Design review of a minibinder against a Streptomycetaceae flavin reductase

The starting design is a helical minibinder of 79 residues that sits against a loop-rich surface of a flavin reductase from Streptomycetaceae. All structures and all shifts in binding described here are computed, and none has been checked by measurement.

Target sequence: MAIDDELFRAVFSAHPAAVCVVTAAGPDDVPSGLTTSAVTAVSMEPPLLLVCVGTGSRTLAALRHSGGFAVNFLAAHNERLSDRFAGKSTQKFAGLAWRPSERAAGAPLLPARHLSAVAECRVHQEVAAGDHSVFLGRVEGATVHGRAPMLYHERAYLNLPAPALAGP

Starting design: MGWLVANGIYKTAESEDAFIDRASELAEEKGLDPLNDADFKIAAKELMRELGFSEEQVRFFSKNFKDFLAEPPTSKKGR

Structure prediction before any mutation:
């Protein structure tokens, strides 16, 4: 390979992106999910987005199995949730009151307190792309929760400043 | 729109965000798991009391906690 892996990462770390957790139902409705910022809008007609998922991921197998997924756009100050879904834990969903999406073939919807928005998708097309697959998803439903987003830039999380805490 | 704003507990999305963040911190300070929703609920109710919300408001939040977590769509036009 002509380009250094570290240089490749450095270039794309300069691109600020929303932090997402992509979720899908595996066999026996076992939930899967992984943290990614490799998500973008693709088309309005039909309504499409894409996500990129590594070929070694358990979430890839769940995507192929169910044909549905959710993109959970994380709200600011959710670094701990992001780190949980970025890792290799078998307990990623422990304690989370997630709900299966009917529109997205059972894909877990994470609790809204963690989200700025969520898109519920059916797999439209999978495109093999080196060590990842690109999944085009037809957006079947979406909710904008309105919380400020969490971003990833320069290999670090970036949150909007929190306002002062208010009482009644 | 967040559930706390939609139900008149907070006036702005920024204030709701700050409440959620502080409740998560409080859960951790108490040795609870802020990612566990049952633990978050405990801390959130305590925080509401510390901030001076009435017991009626705390009970309303507690009773409707599932809706807070789900934020089901509602019509703003009354349909």
């Amino acid at each position: 390979m002509a380009i250094d892996d570290e240089l490749f990462r450095a270039v794309f770390s300069a691109h600020p992106a929303a932090v997402c957790v992509v979720t899908a139902a595996g066999p026996d409705d076992v939930p899967s999910g992984l943290t990614t910022s490799a998500v973008t809008a693709v088309s309005m007609e039909p309504p499409l987005l894409l996500v990129c998922v590594g070929t070694g991921s358990r979430t890839l197998a769940a995507l192929r199995h169910s044909g549905g997924f959710a993109v959970n756009f994380l709200a600011a100050h959710n670094e701990r949730l992001s780190d949980r879904f970025a890792g290799k834990s078998t307990q990623k969903f422990a304690g989370l009151a997630w709900r299966p999406s009917e529109r997205a073939a059972g894909a877990p919807l994470l609790p809204a307190r963690h989200l700025s928005a969520v898109a519920e998708c059916r797999v439209h097309q999978e495109v093999a792309a080196g060590d990842h697959s690109v999944f085009l998803g037809r957006v079947e439903g979406a909710t904008v929760h309105g919380r400020a987003p969490m971003l990833y830039h320069e290999r670090a999380y970036l949150n909007l400043p929190a306002p002062a805490l208010a009482g009644p | 729109m967040g559930w706390l704003v939609a139900n008149g507990i907070y006036k702005t999305a920024e204030s709701e965000d700050a409440f959620i963040d502080r409740a998560s911190e409080l859960a951790e300070e108490k040795g609870l798991d802020p990612l566990n929703d049952a633990d978050f609920k405990i801390a959130a109710k305590e925080l509401m009391r510390e901030l001076g919300f009435s017991e009626e408001q705390v009970r309303f939040f507690s009773k409707n906690f599932k809706d807070f977590l789900a934020e089901p769509p509602t019509s703003k036009k009354g349909r």

Helix 2 of the binder runs past target H77, R147, P163 and L165, and the loop after it lies against the target helix bearing R80, L81 and R84. Binder I20, P34, D37, F40 and F68 gather around target R113. Helix 4 and the following loop meet target R99, P111, A112 and H145, while binder Y10, L51 and F53 lie along the target's tail, from L165 to P168.

Each step changes the template, meaning the best design so far, and is compared with it. Changes are always to binder residues.

Step 1. F68->E puts an acid in place of a helix 4 ring that rests against target R113. The change is predicted to destabilize the complex severely, and the template stays. The variant cannot be placed reliably on the target. Although glutamate could in principle pair with arginine, this site probably needs a large nonpolar surface.

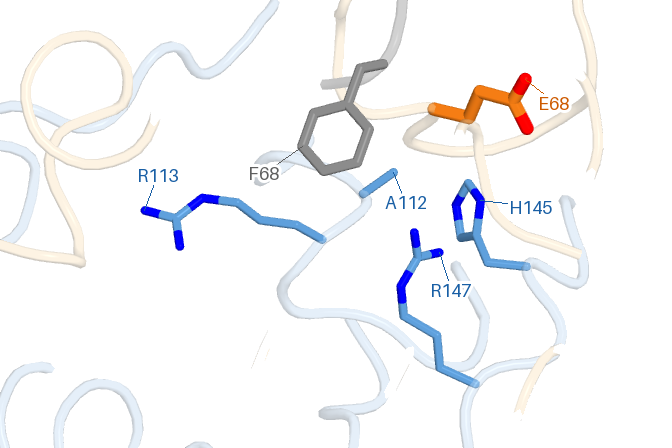
F68->E overlaid on the template's pose near target A112, R113, H145 and R147, with the old side chain gray, the new one orange and target residues blue. The close-ups each come from a single predicted structure, whose polar contacts are dashed; only those that persist from model to model count as bonds in the text.

Step 2. A13->Q lengthens a helix 2 residue that has no lasting contact with the target. The variant comes out ahead in the prediction and becomes the template. Q13 reaches target G146, so the gain may come from spanning a gap that alanine leaves open.

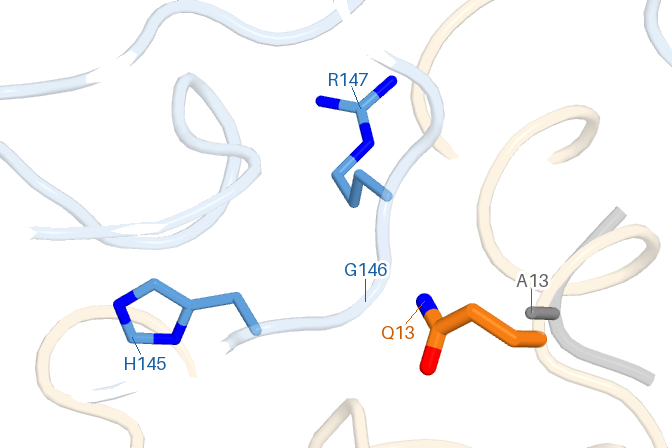
A13->Q beside target H145, G146 and R147.

Step 3. Q13->V + F40->D replaces the glutamine touching target G146 and a helix 3 ring lying against target R113. The pair is computed to be highly unfavorable and is dropped. No dependable binding arrangement emerges. As in step 1, an acid replaces a ring beside the arginine, a plausible cause, though valine's poor fit to helices may contribute.

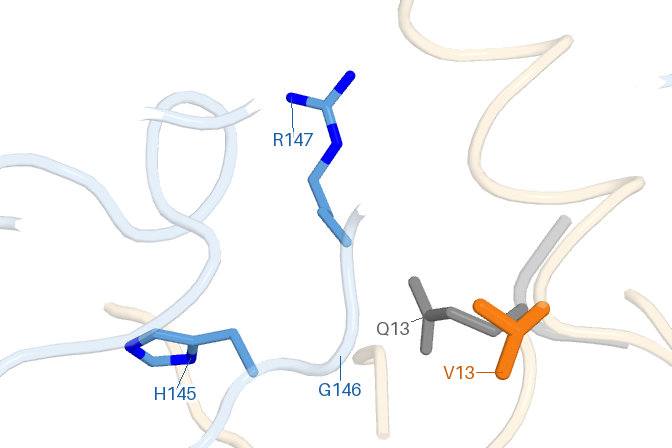
Q13->V overlaid on the template's pose, with target H145, G146 and R147.

Step 4. A70->F + P72->R alters a helix 4 alanine touching target R99 and a loop proline with no regular target partner. Together the changes are predicted to stabilize the complex, and both are carried forward. F70 spreads across target A97, W98, R99 and P111, whereas R72 brings its positive charge near target R99. Binder D33 gains a salt bridge to target R80, while binder Q13, D17 and N36 lose contacts with target G146, A148 and G95, respectively. The ring's broad coverage is a likely benefit, but neither change is tested alone.

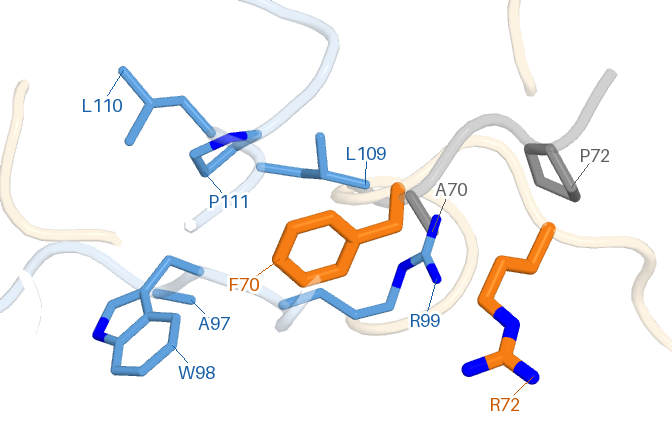
A70->F + P72->R with target A97, W98, R99 and P111.

Step 5. F19->T shrinks a helix 2 residue that only grazes target L165. This is predicted to be harmful, so F19 stays. Threonine makes no persistent target contact. So small a loss at the interface explains little, and the ring may instead support the binder's own fold.

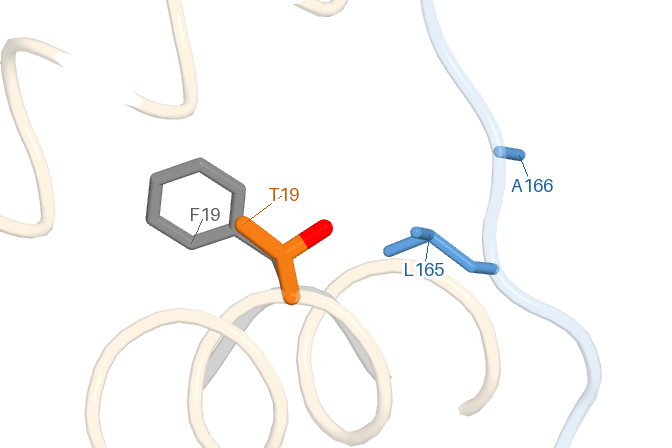
F19->T near target L165 and A166.

Step 6. D21->V + L35->N changes an aspartate in faint contact with target A76, H77 and A162 and a loop leucine set against target R80, L81 and R84. The result is predicted to be harmless but no improvement, and the template stands. V21 settles against target H77, while N35 retains only target L81. Binder N36 regains target G95, and binder D33 loses its bridge to target R80. A gain at position 21 may be offsetting a loss at 35.

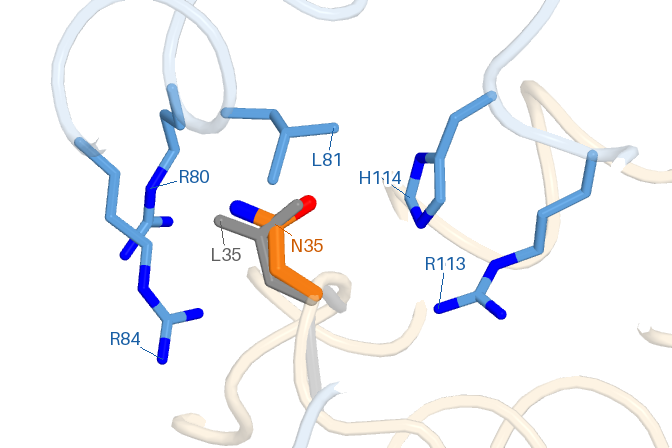
L35->N with target R80, L81, R84, R113 and H114.

Step 7. I20->Q makes a polar residue of the helix 2 isoleucine lying against target R113 and R147. The variant comes out behind in the prediction and is set aside. Q20 keeps the contact with R113 but not with R147, suggesting that a branched hydrocarbon better suits the aliphatic stems of these arginines.

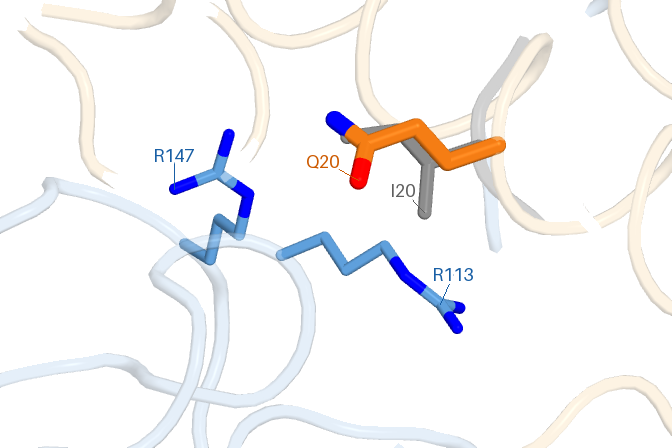
I20->Q with target R113 and R147.

Step 8. E16->D + F53->Y shortens a helix 2 acid that has no settled target contact and adds a hydroxyl to the loop ring on target G167 and P168. The combination is predicted to destabilize the complex greatly and is not kept. D16 forms a salt bridge with target R147, but Y53 leaves the tail. Binder E28 and P34 also lose their contacts with target R80, and binder L35 loses target R84. Loosening along that target helix may outweigh the new bridge, although which change causes it is unclear.

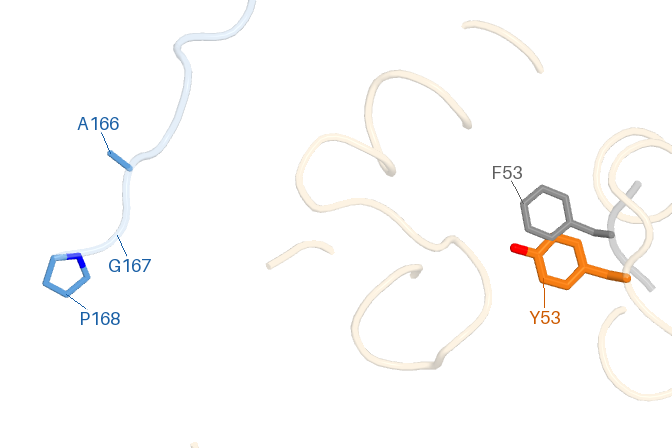
F53->Y with target A166, G167 and P168.

Step 9. I20->A + F70->M trims the residue against target R113 and R147 and replaces the ring covering target A97, W98, R99 and P111. The variant falls far behind in the prediction, leaving the template in place. A20 only brushes target R113, and M70 retains just target R99. Binder L69 loses target P111 and its backbone hydrogen bond to target A112, and binder E71 loses its hydrogen bond to target H145. Reduced nonpolar coverage at both sites probably unseats the end of helix 4.

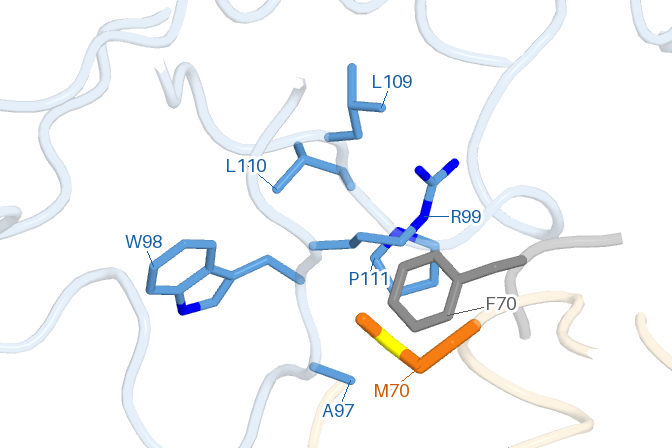
F70->M with target A97, W98, R99 and P111.

Step 10. E14->Q + E71->K neutralizes an acid touching target P163 and reverses the charge of one that contacts target A112 and hydrogen-bonds to target H145. The pair is computed to be unfavorable and is discarded. Q14 still meets P163, and K71 keeps its partners while adding a bond to the H145 backbone, so the contacts do not explain the result. A less negative binder may be less suited to this arginine-rich surface.

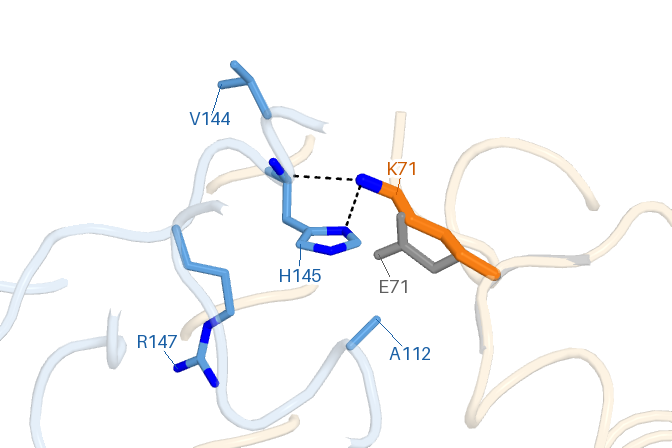
E71->K with target A112, V144, H145 and R147.

Step 11. D21->L + L35->I replaces the aspartate skimming target A76, H77 and A162 and reshapes the leucine on target R80, L81 and R84. This is predicted to be helpful, and both changes enter the template. L21 rests against target H77 and A162. I35 keeps the leucine's partners, reaches target L96 and hydrogen-bonds through its backbone to target R113. Closer nonpolar fit at both sites is the likely reason, though their shares cannot be separated.

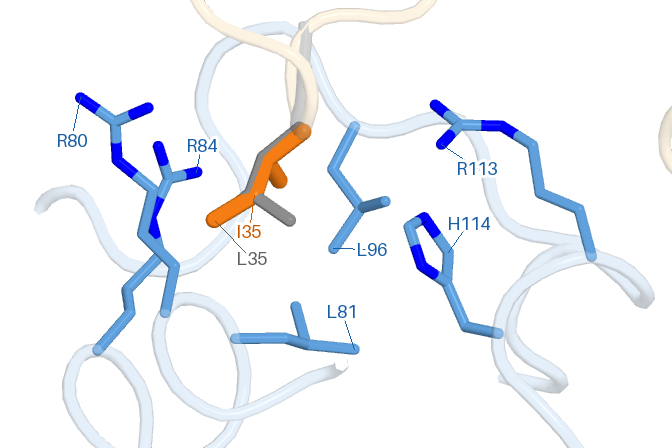
L35->I with target R80, L81, R84, L96 and R113.

Step 12. E71->G removes a side chain that, in the current template, touches target A112, hydrogen-bonds to target H145 and forms a salt bridge with target R147. Its removal is predicted to destabilize the complex, so E71 remains. Glycine keeps only slight contact with A112, although binder N36 picks up target G95. The lost polar bonds, perhaps with a more flexible loop, likely account for the cost.

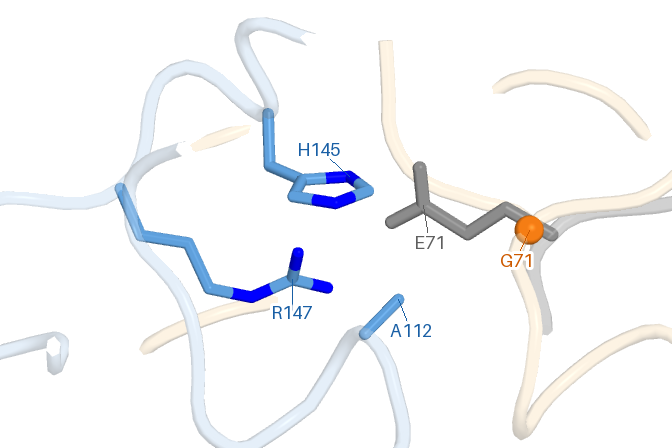
E71->G with target A112, H145 and R147.

Step 13. F53->L exchanges the ring on target G167 and P168 for a smaller aliphatic group. The variant comes out about level in the prediction and does not replace the template. L53 has no sustained target contact, and binder Y10 lets go of target A166. These contacts at the tip of the tail appear to contribute little.

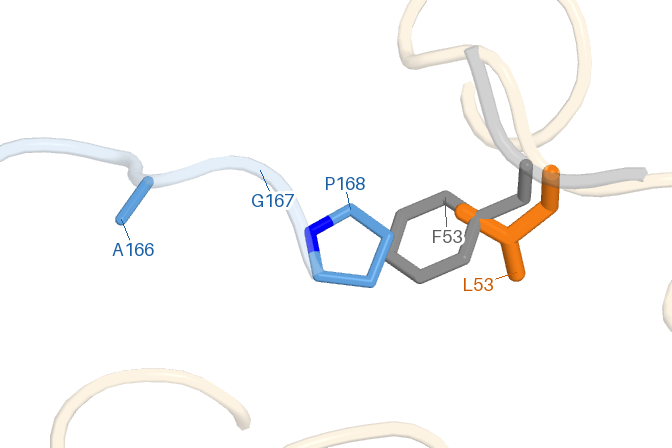
F53->L with target A166, G167 and P168.

Step 14. Y10->L replaces a loop tyrosine that lies against target A166 and hydrogen-bonds to its backbone. The change is computed to be roughly neutral, and the template is unchanged. L10 retains neither interaction, again suggesting that holding this probably mobile tail is worth little.

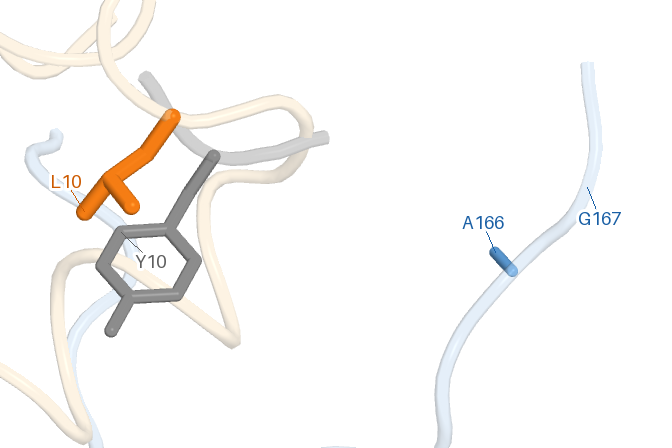
Y10->L with target A166 and G167.

Step 15. F19->D + F53->Y alters the ring that grazes target L165 and the one on target G167 and P168. The pair is predicted to be harmful and is not adopted. Neither new residue holds the target, binder Y10 loses target A166, and binder A18 loses target P163. Since the tail's tip seems dispensable, disruption of the binder's fold by a charge at 19 is plausible, in line with step 5, but the tyrosine may share the blame.

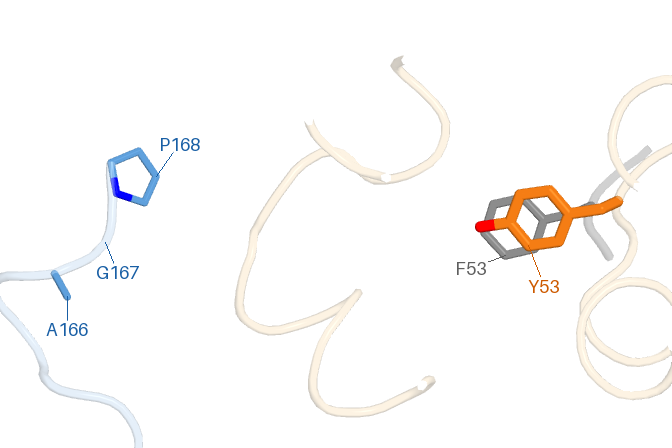
F53->Y beside target A166, G167 and P168.

Step 16. F70->I + E71->Q replaces the ring over target A97, W98, R99 and P111 and the acid engaging target A112, H145 and R147. The outcome is computed to be strongly unfavorable, and neither change is kept. I70 reaches only R99. Q71 hydrogen-bonds to H145 and R147 but cannot form a salt bridge. Binder N36 and D37 gain contact with target G95 and A97, and binder R72 moves clear of target R99, but this apparently cannot make up for the missing ring and charge.

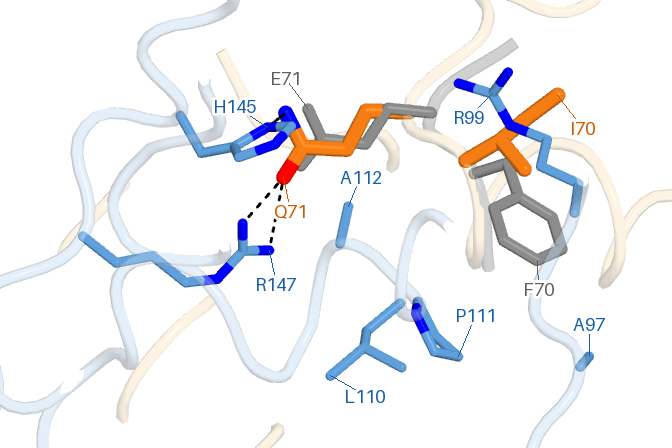
F70->I + E71->Q with target A97, R99, P111, A112, H145 and R147.

Step 17. Y10->F + F68->P takes the hydroxyl from the tyrosine bonded to target A166 and substitutes proline for the ring against target R113. In the prediction the variant comes out far behind, and it is dropped. F10 and P68 make only glancing contact with target A166 and A112, respectively. Binder L69 trades target P111 and its backbone bond to A112 for target R99, binder F70 loses target A97, and binder A18 gains target L165. Given step 14, proline is the likelier cause, since it removes the ring and may distort helix 4.

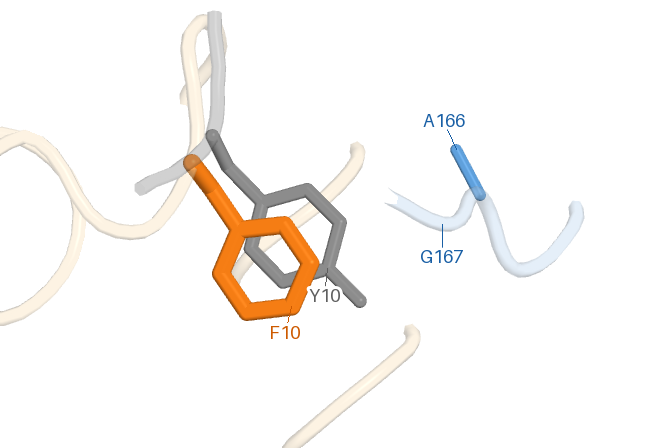
Y10->F with target A166 and G167.

Step 18. E16->W + R72->W replaces an acid now salt-bridged to target R147 and the arginine near target R99. The changes are predicted to be very harmful, and the template holds. W16 finds no stable partner, while W72 lies against target A112, R113, H145 and R147, and the binder shifts position. Binder T74 and S75 bond to target H145 and binder N36 meets target G95, but binder Y10 and D17 lose contacts with target A166 and R147. The lost bridge and the displacement plausibly cost more than the added contacts return.

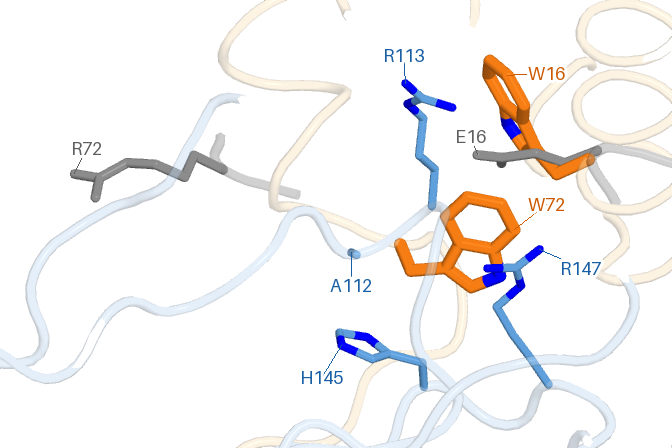
E16->W + R72->W with the template overlaid on the new pose, showing target A112, R113, H145 and R147.

The best design overall is the template from step 11, carrying A13->Q + D21->L + L35->I + A70->F + P72->R. It comes out far ahead of the start in the prediction, and its interface is modelled with confidence.

Final design: MGWLVANGIYKTQESEDAFILRASELAEEKGLDPINDADFKIAAKELMRELGFSEEQVRFFSKNFKDFLFERPTSKKGR

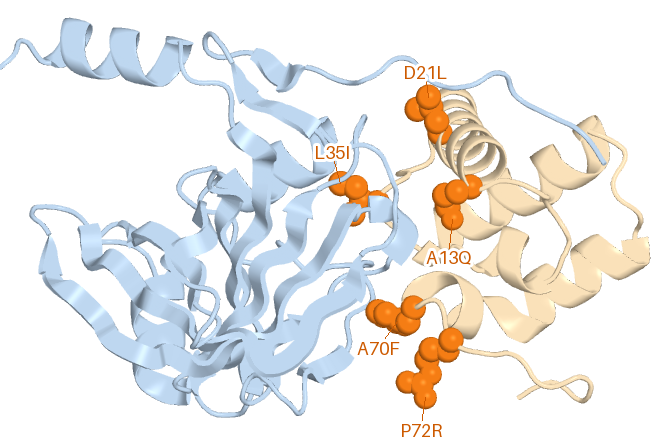
The whole final complex, with the target pale blue, the binder pale orange and the side chains that differ from the start as orange spheres.

The predictions favor a binder that surrounds target R113 with nonpolar side chains: phenylalanine at 68, probably also at 40, and isoleucine at 20. They also favor an aromatic ring at binder position 70, covering target A97, W98, R99 and P111, and aliphatic residues at 21 and 35, facing target H77 and L81, though this evidence comes from paired changes. Glutamate suits binder position 71, where it engages target H145 and R147. Glutamine at 13 is favored over alanine, although its target contact does not persist, and phenylalanine at 19 seems worth keeping for the fold.

The predictions disfavor acids in place of the rings beside target R113, proline at binder position 68, and loss of the negative charge at 71. Variants that lose the backbone bond between binder L69 and target A112 fare badly, as does the one with tryptophans at 16 and 72. Binder positions 10 and 53 each accept leucine at little predicted cost, but both variants with tyrosine at 53 come out behind.